# Side-chain changes in a minibinder for an ArsR family regulator

The binder covered a patch of an ArsR family transcriptional regulator where helical segments flank a loop. The patch offered acidic side chains, an exposed leucine and neighbouring prolines, with lysines along its edges.

Target sequence: MDQVEVFKALSNKTRLMILQWLKEPELHFPPQDRDMKEVGVCVGQIHCKAQLTQSTISEYLSILQRSGLIESTRIGQWTYYKRNEAACLEFKQLIETSI

Starting binder, 82 residues: MMSLEELIREVERLAKDPKNNREVIKLFVEFYKEHEENEKIRLFYERLKSYYASKIARGEEGRALKIGVKSLLWFLKRLAAQ

In silico complex, binder last:
């Protein structure tokens, strides 16, 4: 885990909210054709909920992905994002033990 | 009416046959009415309801029921694991 990259990724209110939505996506997004548990949430749904430009949301998702906090899965022309639970747990443990 | 664990068992039993998917959703709606104070149950109910309304308007009820049942079972199991 690159700790500085994780802190940078979460230093934005919307990026933090996206991560929080993906923690319990069934509470924040409607059901979708692809299994949300397996692949995560369709990028169009994340964009719709955030109410920001598509380019801004794409940039934010890229930042979160490069930090390791989320993973993408592409199926056909659709991209899905889910939380990397192992990475998020590692970060939580870092905070509890070191900060 | 029934406990969360009883609901999960009944949903798993009924969901083995897709013909029961409407009954599964009806059973959850009855469970929801007894647990409206639970924020997670209420939020999930509202997301599911909005999803169904959208799909029914497009003539896609059967697919919506199938997807909704899978989503419901996942939600219930996560709720029980807390």
């Amino acid at each position: 885990m690159d700790q500085v990259e994780v802190f940078k990724a979460l230093s934005n209110k919307t990026r933090l909210m996206i991560l929080q939505w993906l923690k319990e996506p069934e509470l924040h997004f409607p059901p979708q054709d692809r299994d949300m548990k397996e692949v995560g949430v369709c990028v169009g749904q994340i964009h719709c909920k955030a109410q920001l430009t598509q380019s801004t949301i794409s940039e934010y998702l890229s930042i979160l992905q490069r930090s390791g906090l989320i993973e993408s899965t592409r199926i056909g022309q659709w991209t899905y994002y889910k939380r990397n639970e192992a990475a998020c747990l590692e970060f939580k443990q870092l905070i509890e033990t070191s900060i | 009416m029934m406990s969360l664990e009883e609901l999960i068992r009944e949903v798993e039993r009924l969901a083995k046959d897709p013909k029961n998917n409407r009954e599964v959703i009806k059973l959850f709606v009855e469970f929801y009415k007894e647990h409206e104070e639970n924020e997670k149950i209420r939020l999930f109910y509202e997301r599911l309801k909005s999803y169904y309304a959208s799909k029914i308007a497009r003539g896609e009820e059967g697919r919506a029921l199938k997807i909704g049942v899978k989503s419901l079972l996942w939600f219930l199991k996560r709720l029980a694991a807390q």

All structures and binding effects described here were predicted by computation, and none was measured.

The binder faced the target with helices 3 and 4. Helix 3 presented K40, F44, R47 and Y51, while helix 4 presented R63, I67, S71, W74, F75 and R78. Each round made one change to the template, meaning the best design so far.

## Round 1: F44→L

The F44→L variant was predicted to bind less avidly than the template. The binder's F44, on helix 3, had rested against target E26. Leucine kept the hydrophobic character but gave up the flat ring, which may have fitted better there. The variant could not be placed reliably on the target.

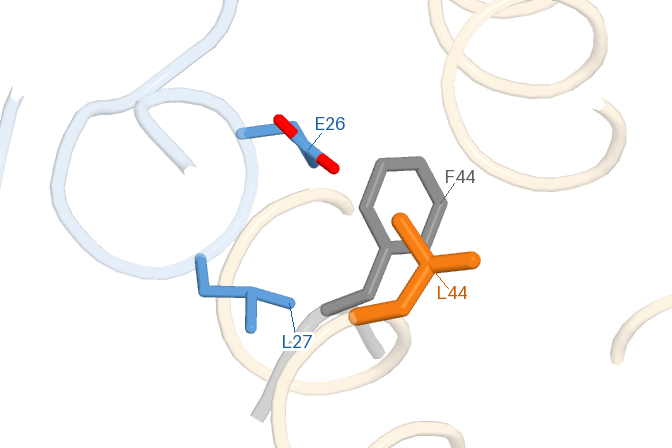
F44→L overlaid on the template's pose, with the old side chain gray, the new one orange and target E26 and L27 blue. The close-ups each come from a single predicted structure, whose polar contacts are dashed; only those that persist from model to model count as bonds in the text.

## Round 2: Y51→G

Y51→G was expected to weaken the complex. The tyrosine on helix 3 had lain against target P30 and P31, a common pairing of aromatic and proline rings. Glycine removed that side chain, a plausible cost, and the binding position became uncertain.

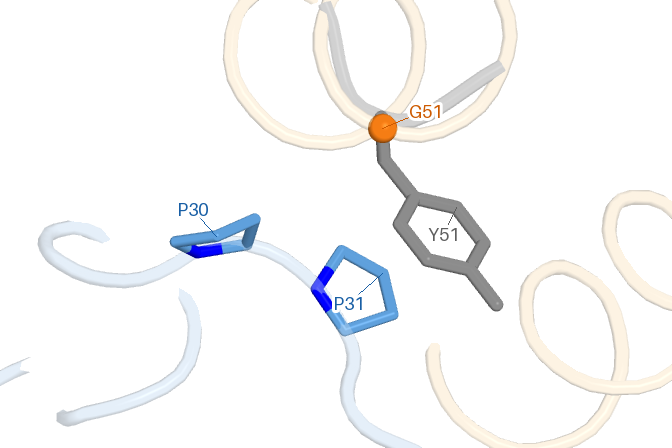
Y51→G overlaid on the template's pose, beside target P30 and P31.

## Round 3: K40→Q

Incorporating K40→Q reduced predicted affinity. On helix 3, K40 had formed a salt bridge with target E24 and leaned on target L27. Glutamine can hydrogen-bond but has no charge to pair with glutamate. No dependable model showed what it did instead.

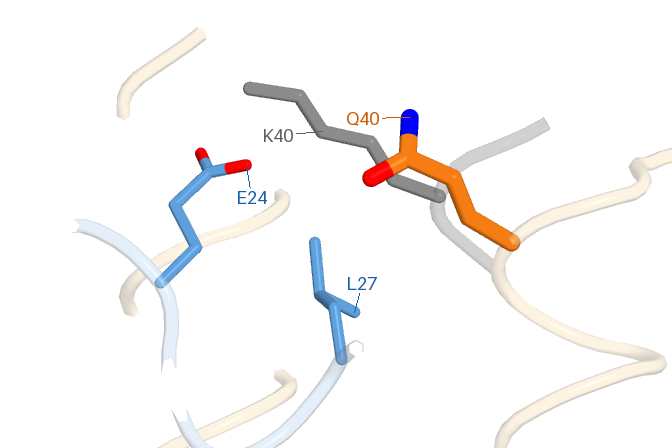
K40→Q with target E24 and L27.

## Round 4: K40→E

With K40→E installed, the design was modelled as an inferior binder. The change put a negative charge where lysine had paired with target E24. Repulsion was a reasonable suspect, although the new contacts could not be established.

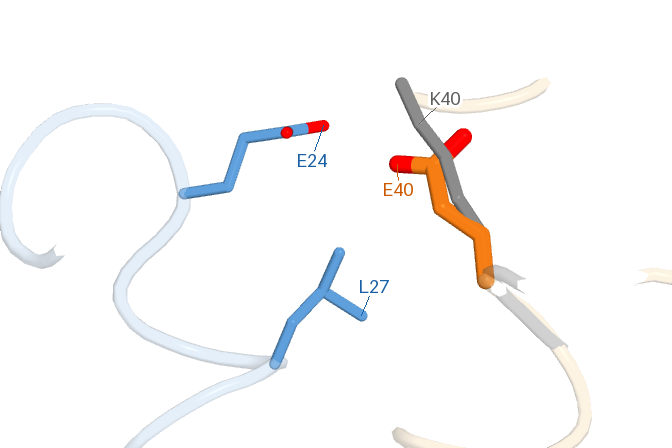
K40→E superimposed on the template's pose, near target E24 and L27.

## Round 5: I67→F

The computed effect of I67→F on affinity was detrimental. The isoleucine on helix 4 had touched Q32 and D33 in the target's loop. A rigid aromatic ring may have fitted poorly there, but the variant gave no trustworthy arrangement to inspect.

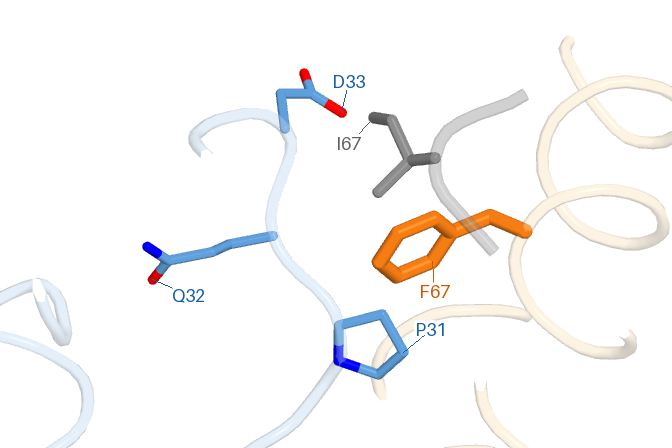
I67→F with target P31, Q32 and D33.

## Round 6: I67→W

The I67→W variant was expected to bind less avidly than the template. Tryptophan brought still more bulk to the position facing target Q32 and D33, and the binder's placement was again unresolved. Together with phenylalanine, it suggested that extra hydrophobic surface could not replace isoleucine's shape.

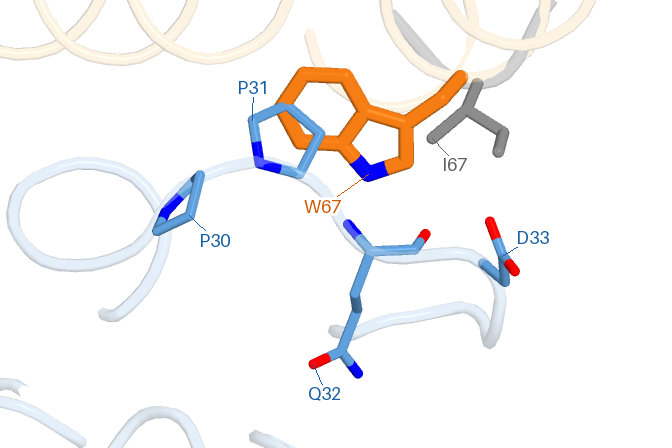
I67→W overlaid on the template's pose, beside target P30, P31, Q32 and D33.

## Round 7: F44→W

F44→W was predicted to weaken the complex. Tryptophan kept an aromatic ring at the position that had met target E26, yet no clear binding mode emerged. Since the smaller leucine had also lost ground, the site seemed to prefer phenylalanine's particular size and shape.

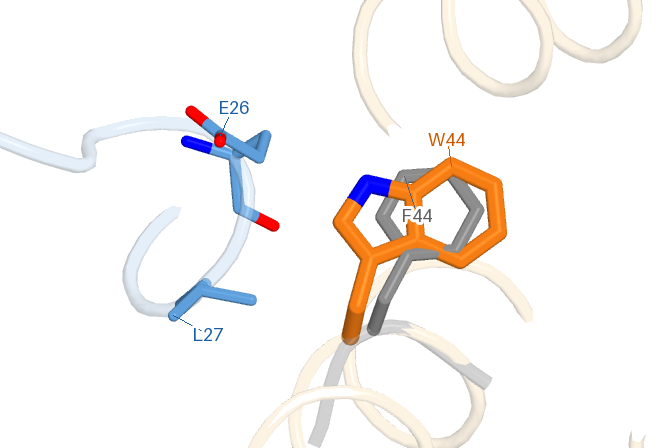
F44→W superimposed on the template's pose, near target E26 and L27.

## Round 8: K40→N

Incorporating K40→N lowered computed affinity. Asparagine lacked both the charge that had engaged target E24 and the long chain that had reached target L27, and its own contacts remained uncertain. Every replacement tried here had removed the positive charge, the simplest shared explanation.

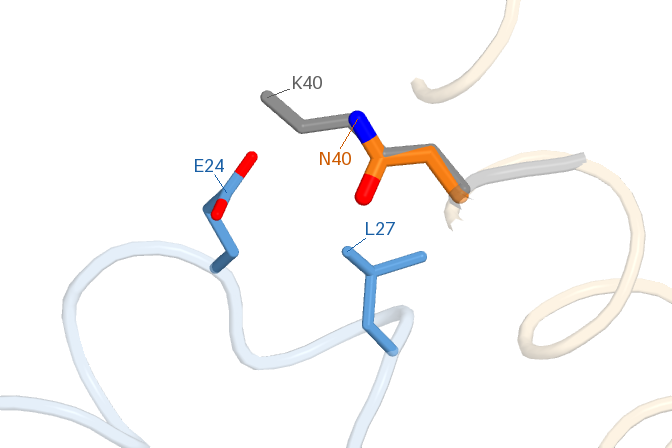
K40→N overlaid on the template's pose, beside target E24 and L27.

## Round 9: S50→Q

With S50→Q installed, the design was predicted to be a far superior binder. Serine on helix 3 had made no consistent contact with the target, whereas the longer glutamine reached target P30. The binder's R47, about one helical turn away, also gained contact with target F29. The benefit probably came from covering more of the loop. Q50 was carried forward in the new template.

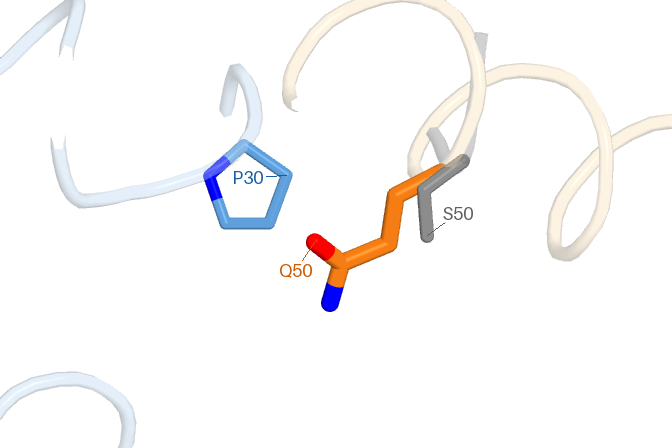
S50→Q with target P30.

## Round 10: R47→N

Essentially no effect on affinity was expected from R47→N. In the new template, this helix 3 arginine had stretched across target L27, H28, F29 and P30. Asparagine still touched target F29 and made hydrogen bonds to the backbone of target E26 and L27, while the binder's Q50 lost its contact with target P30. The new bonds may have offset the lost packing. The template kept R47.

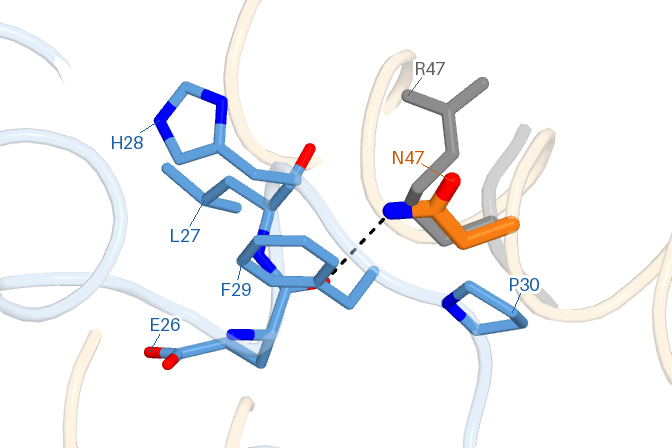
R47→N with target E26, L27, H28, F29 and P30.

## Round 11: R47→M

The R47→M variant was predicted to bind far less avidly than the template. Methionine is long and flexible, like the arginine that had spanned target L27 through P30, but it yielded no reliable docked structure. Because neutral asparagine had been tolerated, losing a hydrogen-bond donor seemed a likelier cause than losing the charge alone.

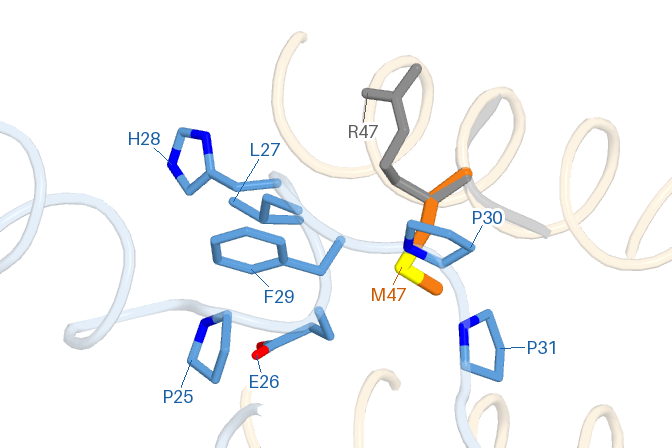
R47→M overlaid on the template's pose, beside target residues P25 through P31.

## Round 12: I67→Y

I67→Y was expected to weaken the complex greatly. In this template, I67 had rested on target D33. Tyrosine offered a hydroxyl that could in principle bond to aspartate, but the complex was too uncertain to show it. As with the other aromatics, the ring may have been an awkward fit.

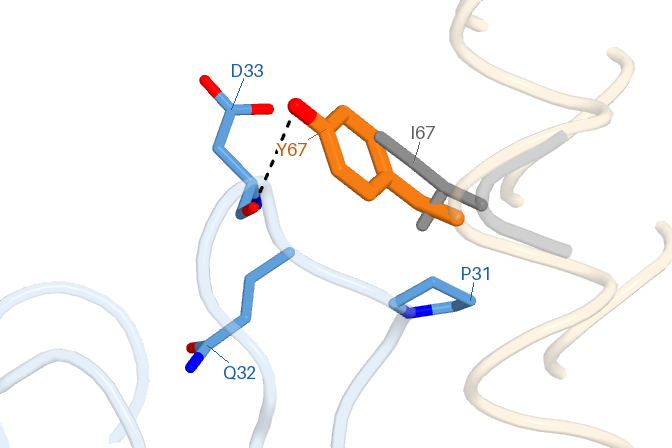
I67→Y with target P31, Q32 and D33.

## Round 13: R78→D

Incorporating R78→D sharply reduced predicted affinity. On helix 4, R78 had donated a hydrogen bond to the backbone of target K23 and lain against target E26, forming a salt bridge with it. Aspartate, short and negative, could supply neither bond and may have repelled the glutamate. Where this variant sat remained unclear.

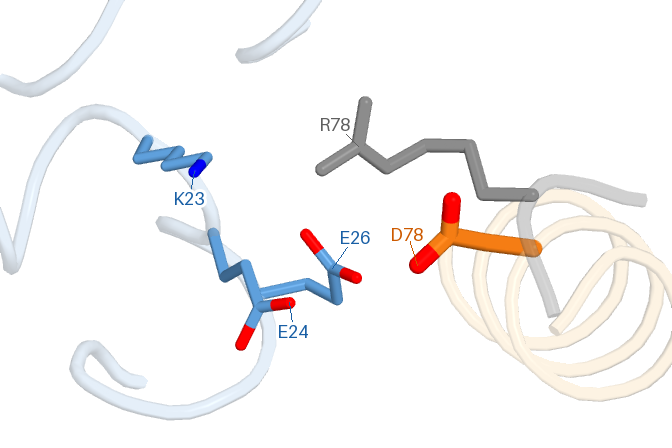
R78→D with target K23, E24 and E26.

## Round 14: I67→A

With I67→A installed, the design was modelled as a far inferior binder. Alanine removed most of the side chain that had met target D33, and no convincing arrangement was found. Excess bulk therefore could not explain every loss at this position, which seemed to need an intermediate size.

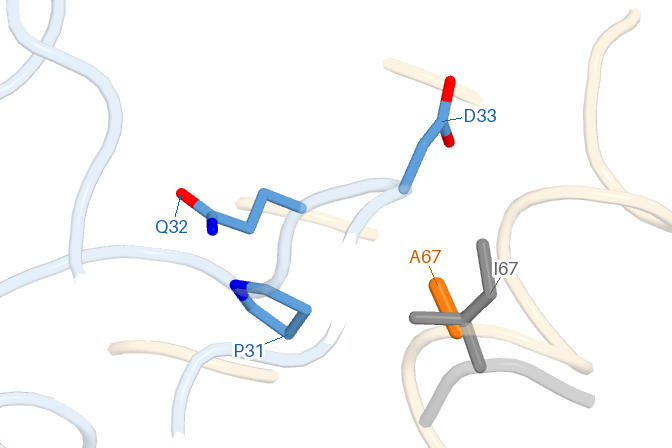
I67→A with target P31, Q32 and D33.

## Round 15: R47→V

The predicted effect of R47→V on affinity was strongly detrimental. Valine kept contact with target L27 but no longer reached target H28, F29 or P30. Elsewhere, binder Q50 lost its packing against target P30 and binder R78 its packing against target E26, although binder I67 gained contact with target P31. Valine apparently gave up arginine's reach without offering asparagine's hydrogen bonds in return.

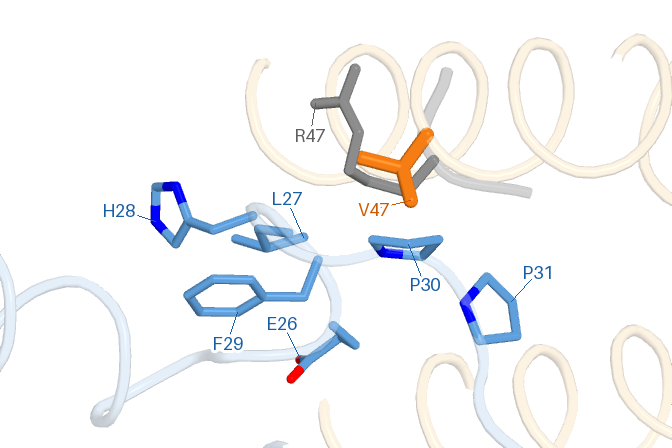
R47→V with target residues E26 through P31.

## Round 16: I67→F alongside Q50

The I67→F variant, now carrying Q50, was expected to bind far less avidly than the template. Replacing the isoleucine next to target D33 again left the binder without a well-defined position. Q50 evidently did not make the ring acceptable.

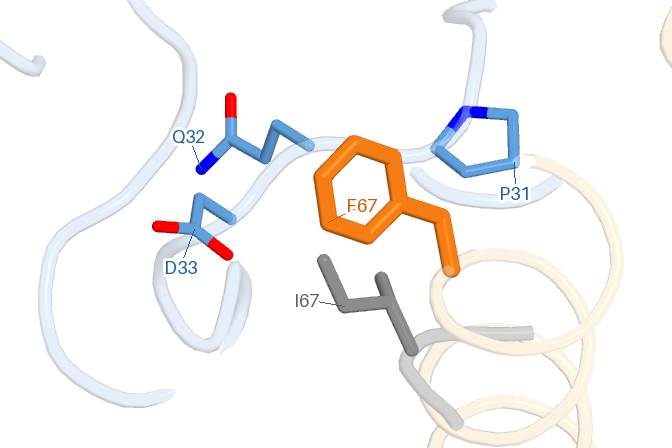
I67→F with target P31, Q32 and D33.

## Round 17: Y51→G alongside Q50

Y51→G was predicted to strengthen the complex. In this template, tyrosine had lain against target P31. Glycine only grazed target P30 and P31, while the binder's I67 gained contact with target P31.

The same change had been unfavorable in round 2, when the only difference was serine at position 50. Perhaps, with Q50 holding target P30, the tyrosine became dispensable and its removal let the loop settle against helix 4. G51 was kept.

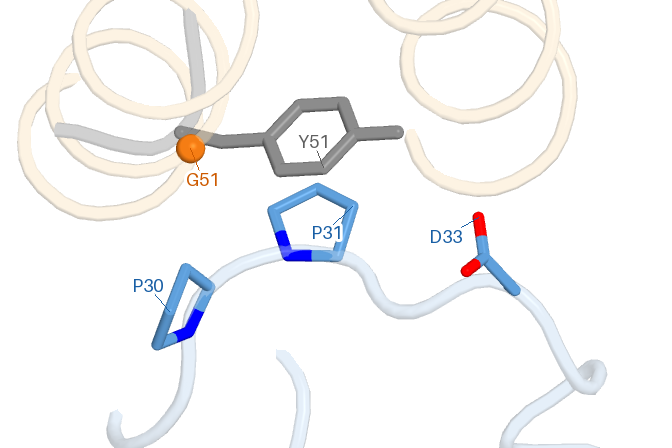
Y51→G with target P30, P31 and D33.

## The resulting design

The best design overall combined S50→Q and Y51→G. It was predicted to bind far better than the start, and its interface was modelled with confidence.

Final sequence: MMSLEELIREVERLAKDPKNNREVIKLFVEFYKEHEENEKIRLFYERLKQGYASKIARGEEGRALKIGVKSLLWFLKRLAAQ

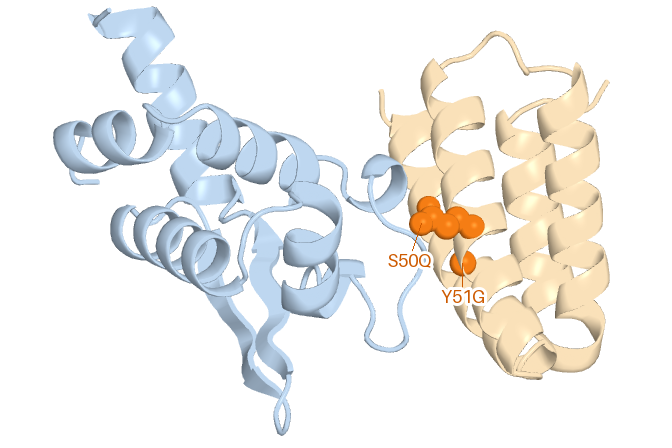
The whole final complex, with the target pale blue, the binder pale orange and the changes S50→Q and Y51→G marked by orange spheres.

## What this target wants from a binder

On binder helix 3, the predictions favored a long, positive side chain at 40 for target E24 and L27, phenylalanine at 44 against target E26, and glutamine at 50 reaching target P30. Position 47 suited a polar hydrogen-bond donor, either arginine or asparagine. Glycine at 51 was favored only alongside Q50.

On binder helix 4, they favored medium-sized, branched isoleucine at 67 against the target's loop, and arginine at 78 for target E26 and the backbone of target K23.

Other binder residues contributed to the final interface but were never varied. W74 covered target P25, E26, M36 and K37, F75 met target E26 and L27, and L43 also touched target L27. The binder's K55 and R63 formed salt bridges with target D33, while its K70 and S71 lay against target D35 and P31, respectively.

The predictions argued against neutral or acidic replacements at binder position 40, aspartate at 78, leucine or tryptophan at 44, nonpolar methionine or valine at 47, and aromatics or alanine at 67. Overall, they favored positive charges facing the target's acidic residues and closely fitted packing around its leucine and prolines.